# Substitutions in a minibinder against phosphopantetheine adenylyltransferase

The target was phosphopantetheine adenylyltransferase from Alphaproteobacteria: MMIVRPIISRTWMMSKCFFPGSFDPFTLGHQNIIEKVSTITDHLVVGIGNHHDKNSLLDIKIREKLIRESVEALVTKNLKIDIVQFDCLLIDAARKNNCNLIVRGIRDTSDLNYELRMYNTNRKMSNNIETFFMATDNNLNHISSSLVRQIYKLGGQIDTLVPSTVNKYLITNINSITKNV

The starting binder had 70 residues: RRRFRLERVETDDGISVPRLEFSNEDDDDDDDPTVIFAPLSDENFELLQQLANEGDADSVLELFRRMLRQ

The predicted pose of the binder on its target:
Amino acid sequence: MMIVRPIISRTWMMSKCFFPGSFDPFTLGHQNIIEKVSTITDHLVVGIGNHHDKNSLLDIKIREKLIRESVEALVTKNLKIDIVQFDCLLIDAARKNNCNLIVRGIRDTSDLNYELRMYNTNRKMSNNIETFFMATDNNLNHISSSLVRQIYKLGGQIDTLVPSTVNKYLITNINSITKNV
Amino acid sequence: RRRFRLERVETDDGISVPRLEFSNEDDDDDDDPTVIFAPLSDENFELLQQLANEGDADSVLELFRRMLRQ
């Protein structure tokens, strides 16, 4: 290895990172990734996929609002967070938002295996955009949006699975949300 | 202050990927490390490993960030 001292001695601008997902709903697992991603980037773009899925639990504007409220308490001088919606290919959304990094959250080895196969399949499309995978904390690796939706629709408690703002919204609006799902 | 570990791990389907672990001594008692999996070339993996053997965790993290930027 040739390590040149000057490349490590300065305040290098960190790469802008894209964090995509449906966030239906935003969970403690997602929040945990955002908390940890400041290790890699000082500017995160949270991308909410809007692929016209009629089976979604929450309208996309509601998902955006809940993410914004949940990450407000995470604001630090070291991490800027933007929230966008996208309906194109993930890689094109990352480019459109000037991100050269993509972060994917993983909860277990099954997630990692799946994500690596998808990465290898899509590698040619990701020119100049790197992807890395970040593990959730061990006590959160059981949480997924699909699990939250299942428990919620059955009337179960979700307060240990989602941020407090998300929990409050879902409890308050259970009748309007579950009437059609 | 930071501690760093680098290793290759293998998934159930035999896919090999670098695993990077950073722990933060200045955090509270929970002390869950930041764990990242990143596809790196063999050359870049060896560069990170060499720097980890010679330097501190912050230097390794900075080099890793530059590798992600390309």

The site centred on a target strand carrying F132 through A135, which paired with the binder's third strand. On one side lay a target helix bearing L112, N113, L116, R117 and Y119, and on the other a helix bearing K36, T39 and I40.

All structures and changes in binding were computed, not measured. Each round altered the best design so far, called the parent.

## Round 1: D13->N and R65->L

Against the parent, the variant with D13->N and R65->L was predicted to bind far more weakly. The binder's loop residue D13 had hydrogen-bonded to target N113 and formed a salt bridge with R117, whereas neutral asparagine only grazed both. In the second helix, L65 packed against target I40 but lost arginine's hydrogen bond to the T39 backbone. Neighbouring binder residues L61 and F64 also lost their packing. Either substitution could have been responsible.

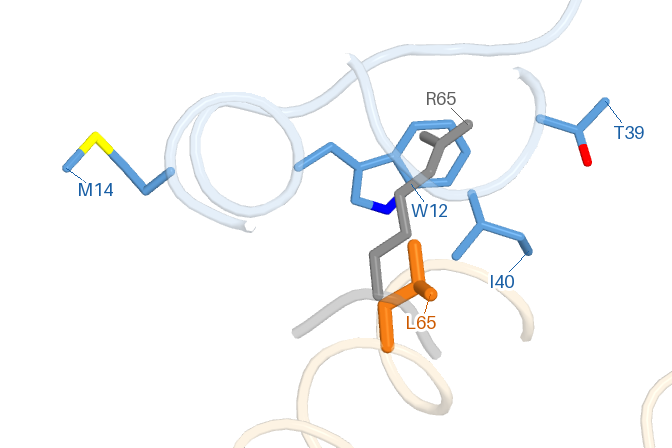
R65->L beside target W12, M14, T39 and I40, with the old side chain gray, the new one orange and target residues blue. In every panel, a dashed line is a polar contact in that particular model; the text counts only contacts that most of the models share.

## Round 2: T11->S, I15->G and P39->I

I'd call T11->S, I15->G and P39->I a heavy loss for predicted binding. In the parent, strand residues T11 and I15 had rested on target L112, N113 and L116, and loop residue P39 on Y119 and F133. The variant could not be placed reliably, so its contacts were unknown. Trimming two side chains plausibly removed too much packing.

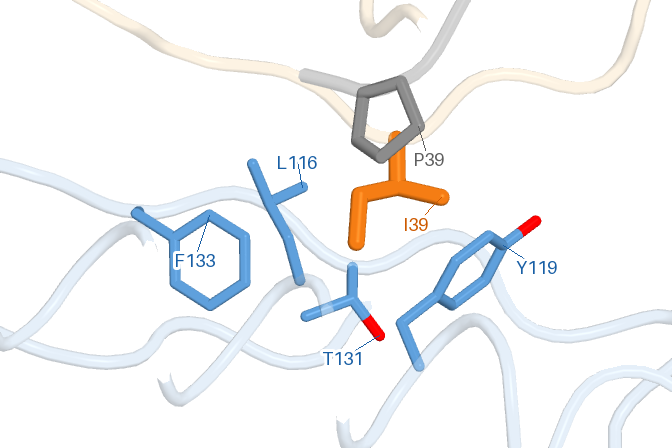
P39->I with target L116, Y119, T131 and F133.

## Round 3: A38->G and L51->I

In this model, A38->G and L51->I appeared to leave the binder much worse at binding. Position 38, in the third strand, brushed target F132 before and after, and position 51, in the first helix, never held a steady target contact. Binder R69 gained contacts with target M13 and M14, while Q70 lost its own with N128 and E130. These shifts did not clearly explain the drop, though glycine can destabilize a strand.

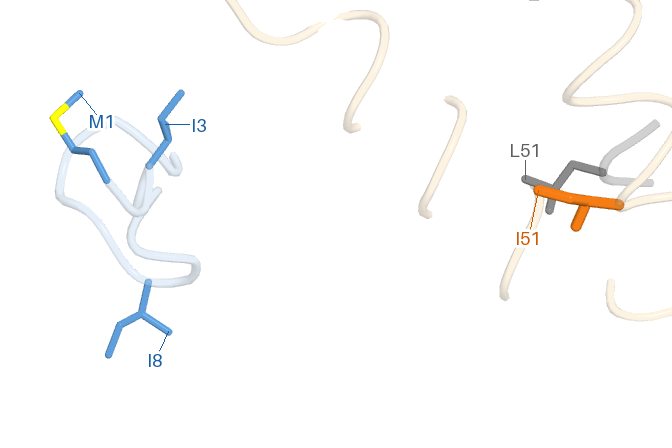
L51->I with target M1, I3 and I8.

## Round 4: D12->E and R66->Q

The variant with D12->E and R66->Q was predicted to bind tighter and became the parent. The binder's loop residue D12 had hardly reached target N113, but glutamate, one methylene longer, packed against it. In the second helix, Q66 gave up arginine's contact with target I7, and binder Q70 lost its contacts too. The extra reach may have helped, although it was not tested alone.

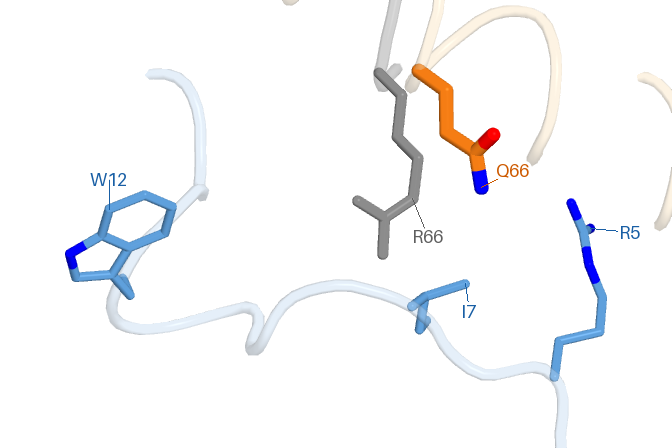
R66->Q with target R5, I7 and W12.

## Round 5: P39->F and R69->A

I'd judge P39->F and R69->A a large setback for predicted binding. Binder P39 had sat against target Y119 and F133, while R69, near the end of the second helix, only skimmed M13 and S15. No dependable bound structure emerged. A bulky ring crowding the proline's place was one possible cause.

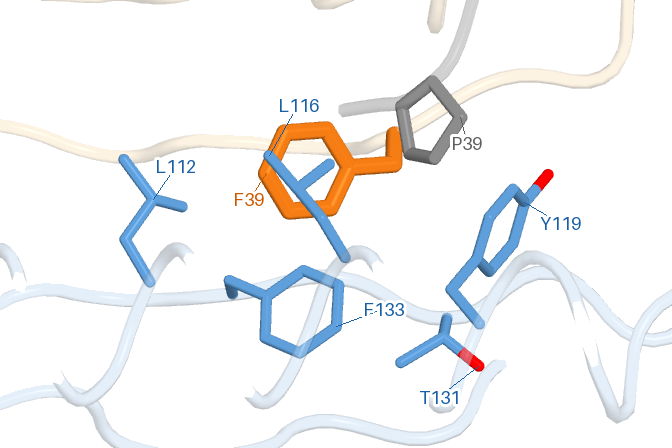
P39->F with target L112, L116, Y119, T131 and F133.

## Round 6: D32->K, P33->T and I36->V

As modelled, D32->K, P33->T and I36->V left the binder worse at binding. In the loop before the third strand, K32 removed a like-charge pairing with target D137 but found no steady partner, and T33 kept the backbone hydrogen bond to target K36. Within the strand, binder I36 had packed on target I40, F132 and M134. The shorter valine reached only F132, which may have contributed to the loss.

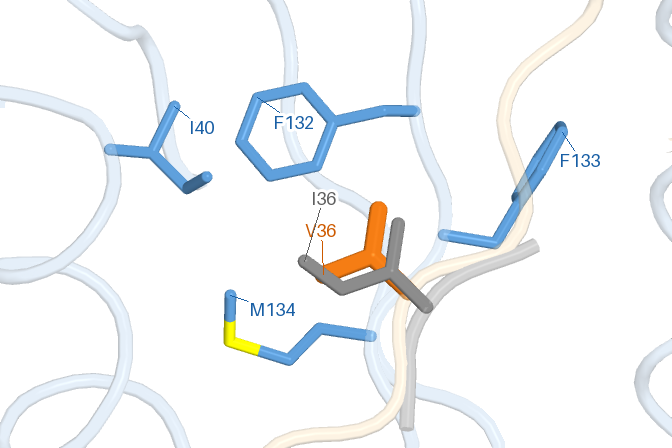
I36->V with target I40, F132, F133 and M134.

## Round 7: D30->E, D32->K and R69->A

With D30->E, D32->K and R69->A, predicted binding was tighter, and all three were carried forward. Binder loop position 30 had no steady target contact either way, and position 69 stayed peripheral. D32 had placed a negative charge near target D137, whereas K32 removed that repulsion and made a backbone hydrogen bond to target K36. Charge relief was a plausible contributor, though it had not sufficed in round 6. That R69->A was tolerated here cast suspicion on P39->F in round 5.

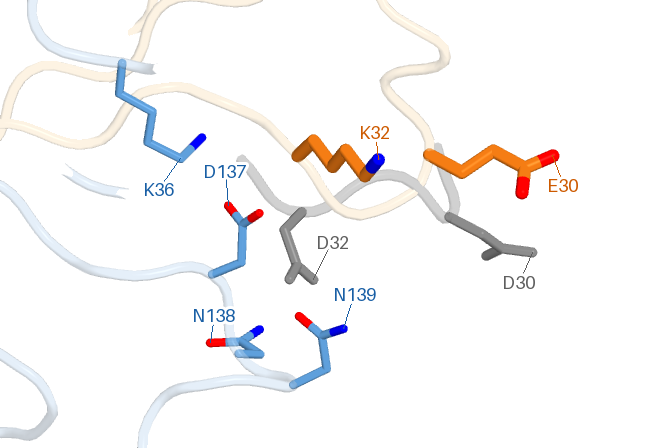
D32->K and D30->E with target K36, D137, N138 and N139.

## Round 8: K32->D, F37->L and L63->H

I'd count K32->D, F37->L and L63->H as a major loss for predicted binding. Binder D32 brought back the like charge near target D137. In the third strand, F37 had packed on target I106, L112 and F133. Leucine kept the backbone pairing with F133 but packed only on I106. In the second helix, H63 lost a faint touch on target P6, and binder V17 and P39 also shed contacts. Repulsion and poorer packing probably compounded each other.

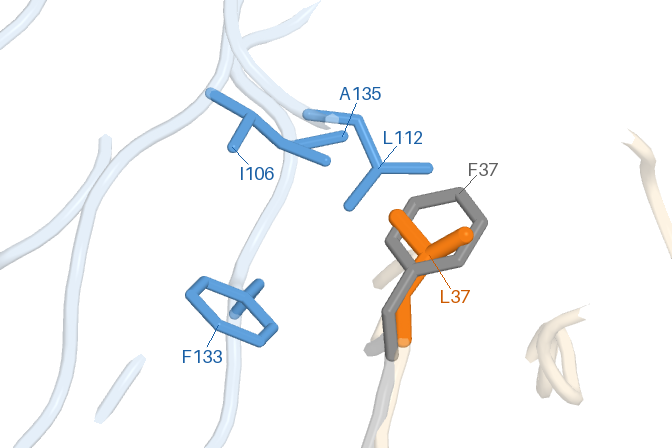
F37->L with target I106, L112, F133 and A135.

## Round 9: F37->E and E62->Q

In this model, F37->E and E62->Q appeared to make binding far worse, and the variant's placement was uncertain. The binder's helix residue E62 had only brushed target W12, whereas F37 had lain among hydrophobic side chains. Burying a carboxylate is costly, so glutamate at 37 was the likelier culprit.

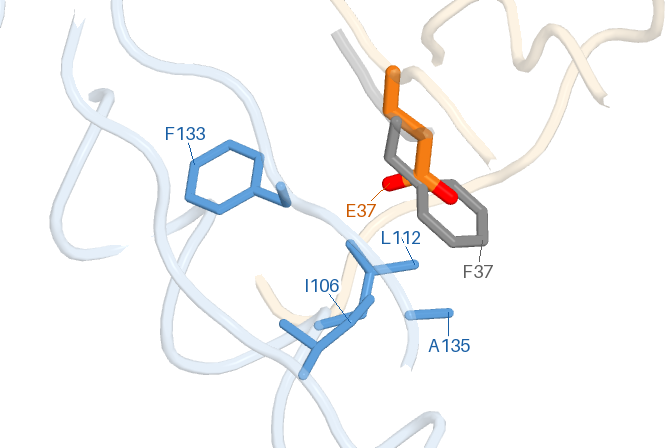
F37->E with target I106, L112, F133 and A135, the variant overlaid on the parent's pose.

## Round 10: T34->V, I36->V and Q66->R

The variant with T34->V, I36->V and Q66->R was predicted to bind about as well as the parent, which was kept. In the binder's third strand, V34 packed on target K36 and T39, which threonine had merely grazed, while V36 again lost I40 and M134. R66 found no steady partner, and binder K32 lost its backbone hydrogen bond. Gains and losses may have cancelled.

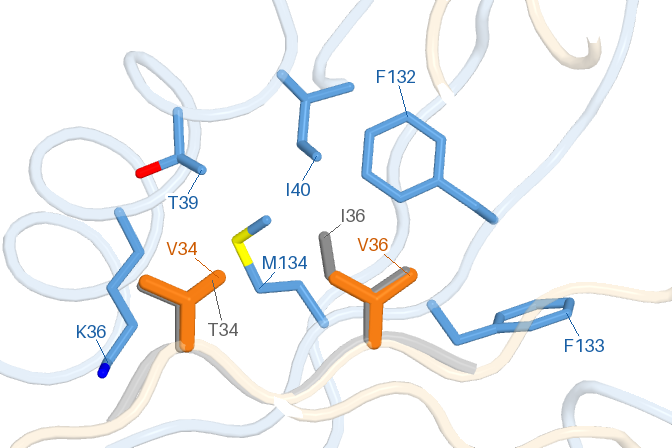
I36->V and T34->V with target K36, T39, I40, F132, F133 and M134.

## Round 11: E12->R, K32->A and T34->S

I'd call E12->R, K32->A and T34->S a loss for predicted binding. Binder R12 scarcely met target N113, where glutamate had packed. A32 kept the backbone hydrogen bond to target K36, so that bond did not require lysine. The smaller S34 brushed only K36, and binder L61 came off target T39. Several small packing losses may have added up.

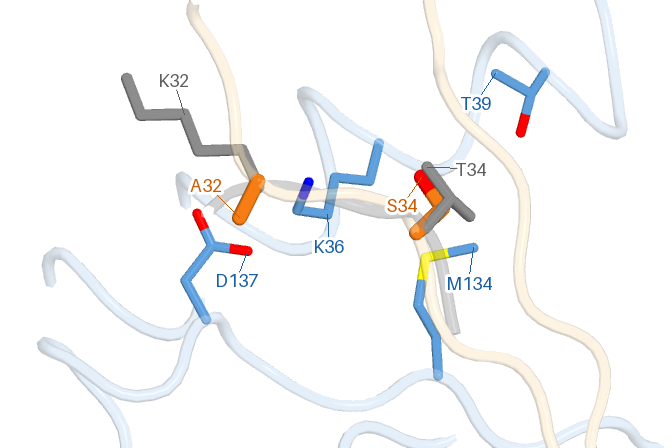
K32->A and T34->S with target K36, T39, M134 and D137.

## Round 12: T11->L, F37->M and L68->Y

As modelled, T11->L, F37->M and L68->Y left the binder much poorer at binding, without a trustworthy bound structure. Leucine lacked the hydroxyl with which binder T11 could hydrogen-bond to target N113, and methionine lacked F37's ring. Tyrosine added bulk where the helix residue L68 had fitted against target L101 and F132. Their effects could not be separated.

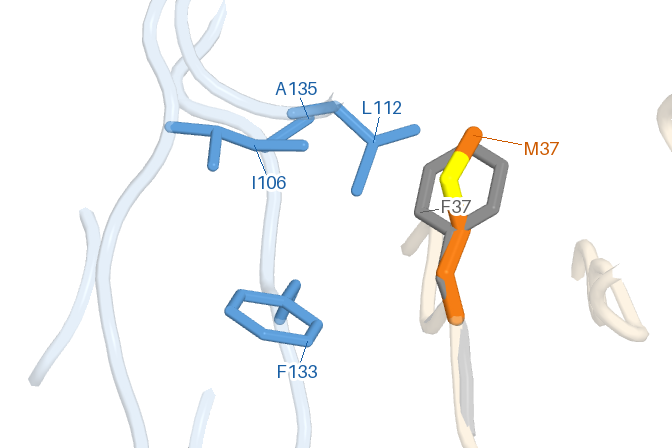
F37->M with target I106, L112, F133 and A135.

## Round 13: E12->Q and F37->M

Relative to the parent, the variant with E12->Q and F37->M was predicted to bind far more weakly. Binder Q12 only skimmed target N113, while M37 retained all of phenylalanine's partners. Binder T34 gained packing on target T39, and L68 traded L101 for I40. The contacts poorly explained so large a drop, though a flexible chain may fill a pocket less well than a flat ring.

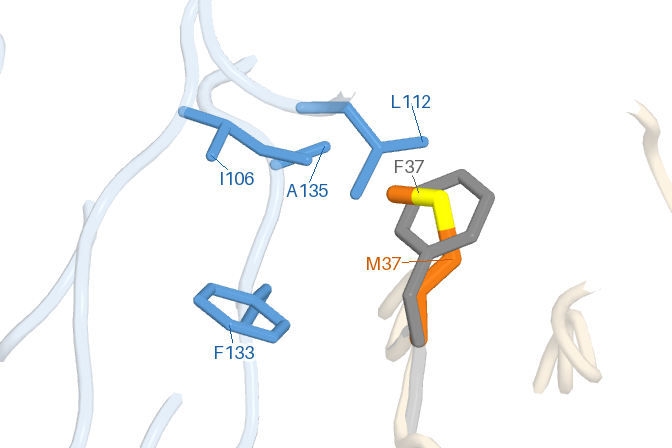
F37->M beside target I106, L112, F133 and A135.

## Round 14: F37->Y and R65->A

I'd rate F37->Y and R65->A a loss for predicted binding. Binder Y37 kept the same partners, and A65 still packed on target W12 and M14 but lost the hydrogen bond to the T39 backbone. The binder shifted, and its K32, L61 and F64 lost contacts. L61 and F64 had also let go when R65 was replaced in round 1, suggesting that arginine anchored this helix.

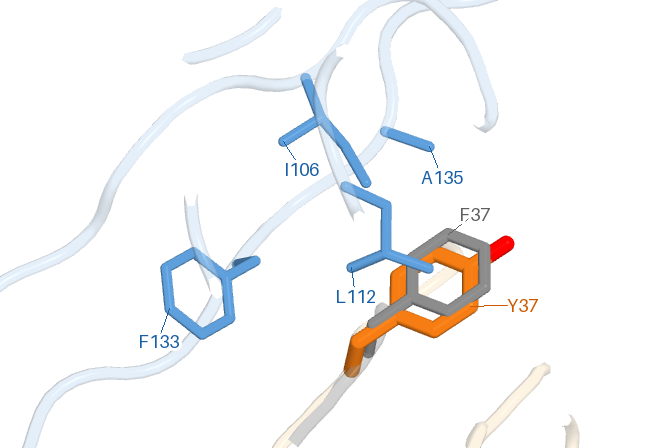
F37->Y with target I106, L112, F133 and A135.

## Round 15: T34->V and P39->V

In this model, T34->V and P39->V appeared to improve binding, and both were kept. Binder V34 again packed on target K36 and T39, this time with I36 intact. V39 held target Y119 but lost F133, and binder K32 lost its backbone hydrogen bond. Replacing threonine's hydroxyl with a methyl plausibly suited the aliphatic parts of target K36 and T39, though neither substitution was isolated.

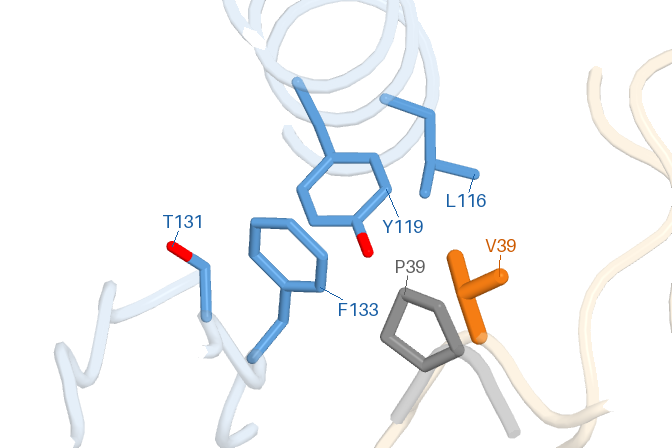
P39->V with target L116, Y119, T131 and F133.

## The resulting design

The best design came from round 15: RRRFRLERVETEDGISVPRLEFSNEDDDDEDKPVVIFAVLSDENFELLQQLANEGDADSVLELFRQMLAQ

It carried D12->E, D30->E, D32->K, T34->V, P39->V, R66->Q and R69->A. It was predicted to bind far better than the start, with a confidently modelled interface.

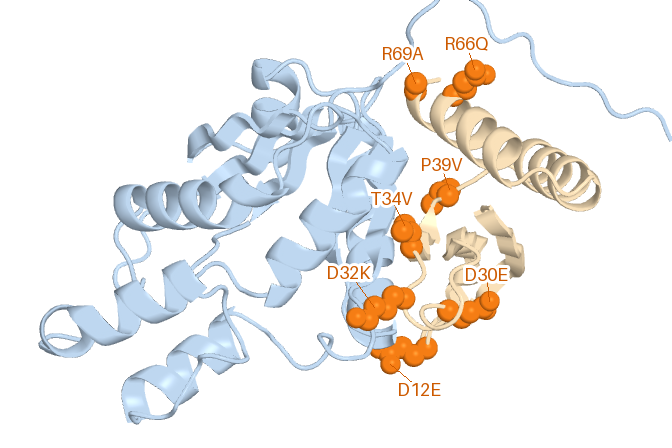
The whole final complex, with the target pale blue, the binder pale orange and side chains that differ from the start as orange spheres.

## What this target wants from a binder

The predictions favored a hydrophobic third strand, with binder V35 and F37 pairing backbone to backbone with target A135 and F133. Every variant that replaced F37 fared worse, though always alongside other substitutions. Isoleucine at binder position 36 reached more of the target than valine, while valine suited position 34. At binder position 39, compact proline or valine was accommodated, whereas isoleucine and phenylalanine appeared only in much poorer variants.

Around target N113 and R117, the predictions favored a hydroxyl-bearing T11 and acidic E12 and D13 on the binder, with I15 and V17 covering target L116. In the binder's second helix, they favored R65 for its hydrogen bond to target T39, flanked by hydrophobic L61, F64 and L68. They argued against an acid at binder position 32 near target D137, a charge at position 37, and trimming the side chains that formed these contacts.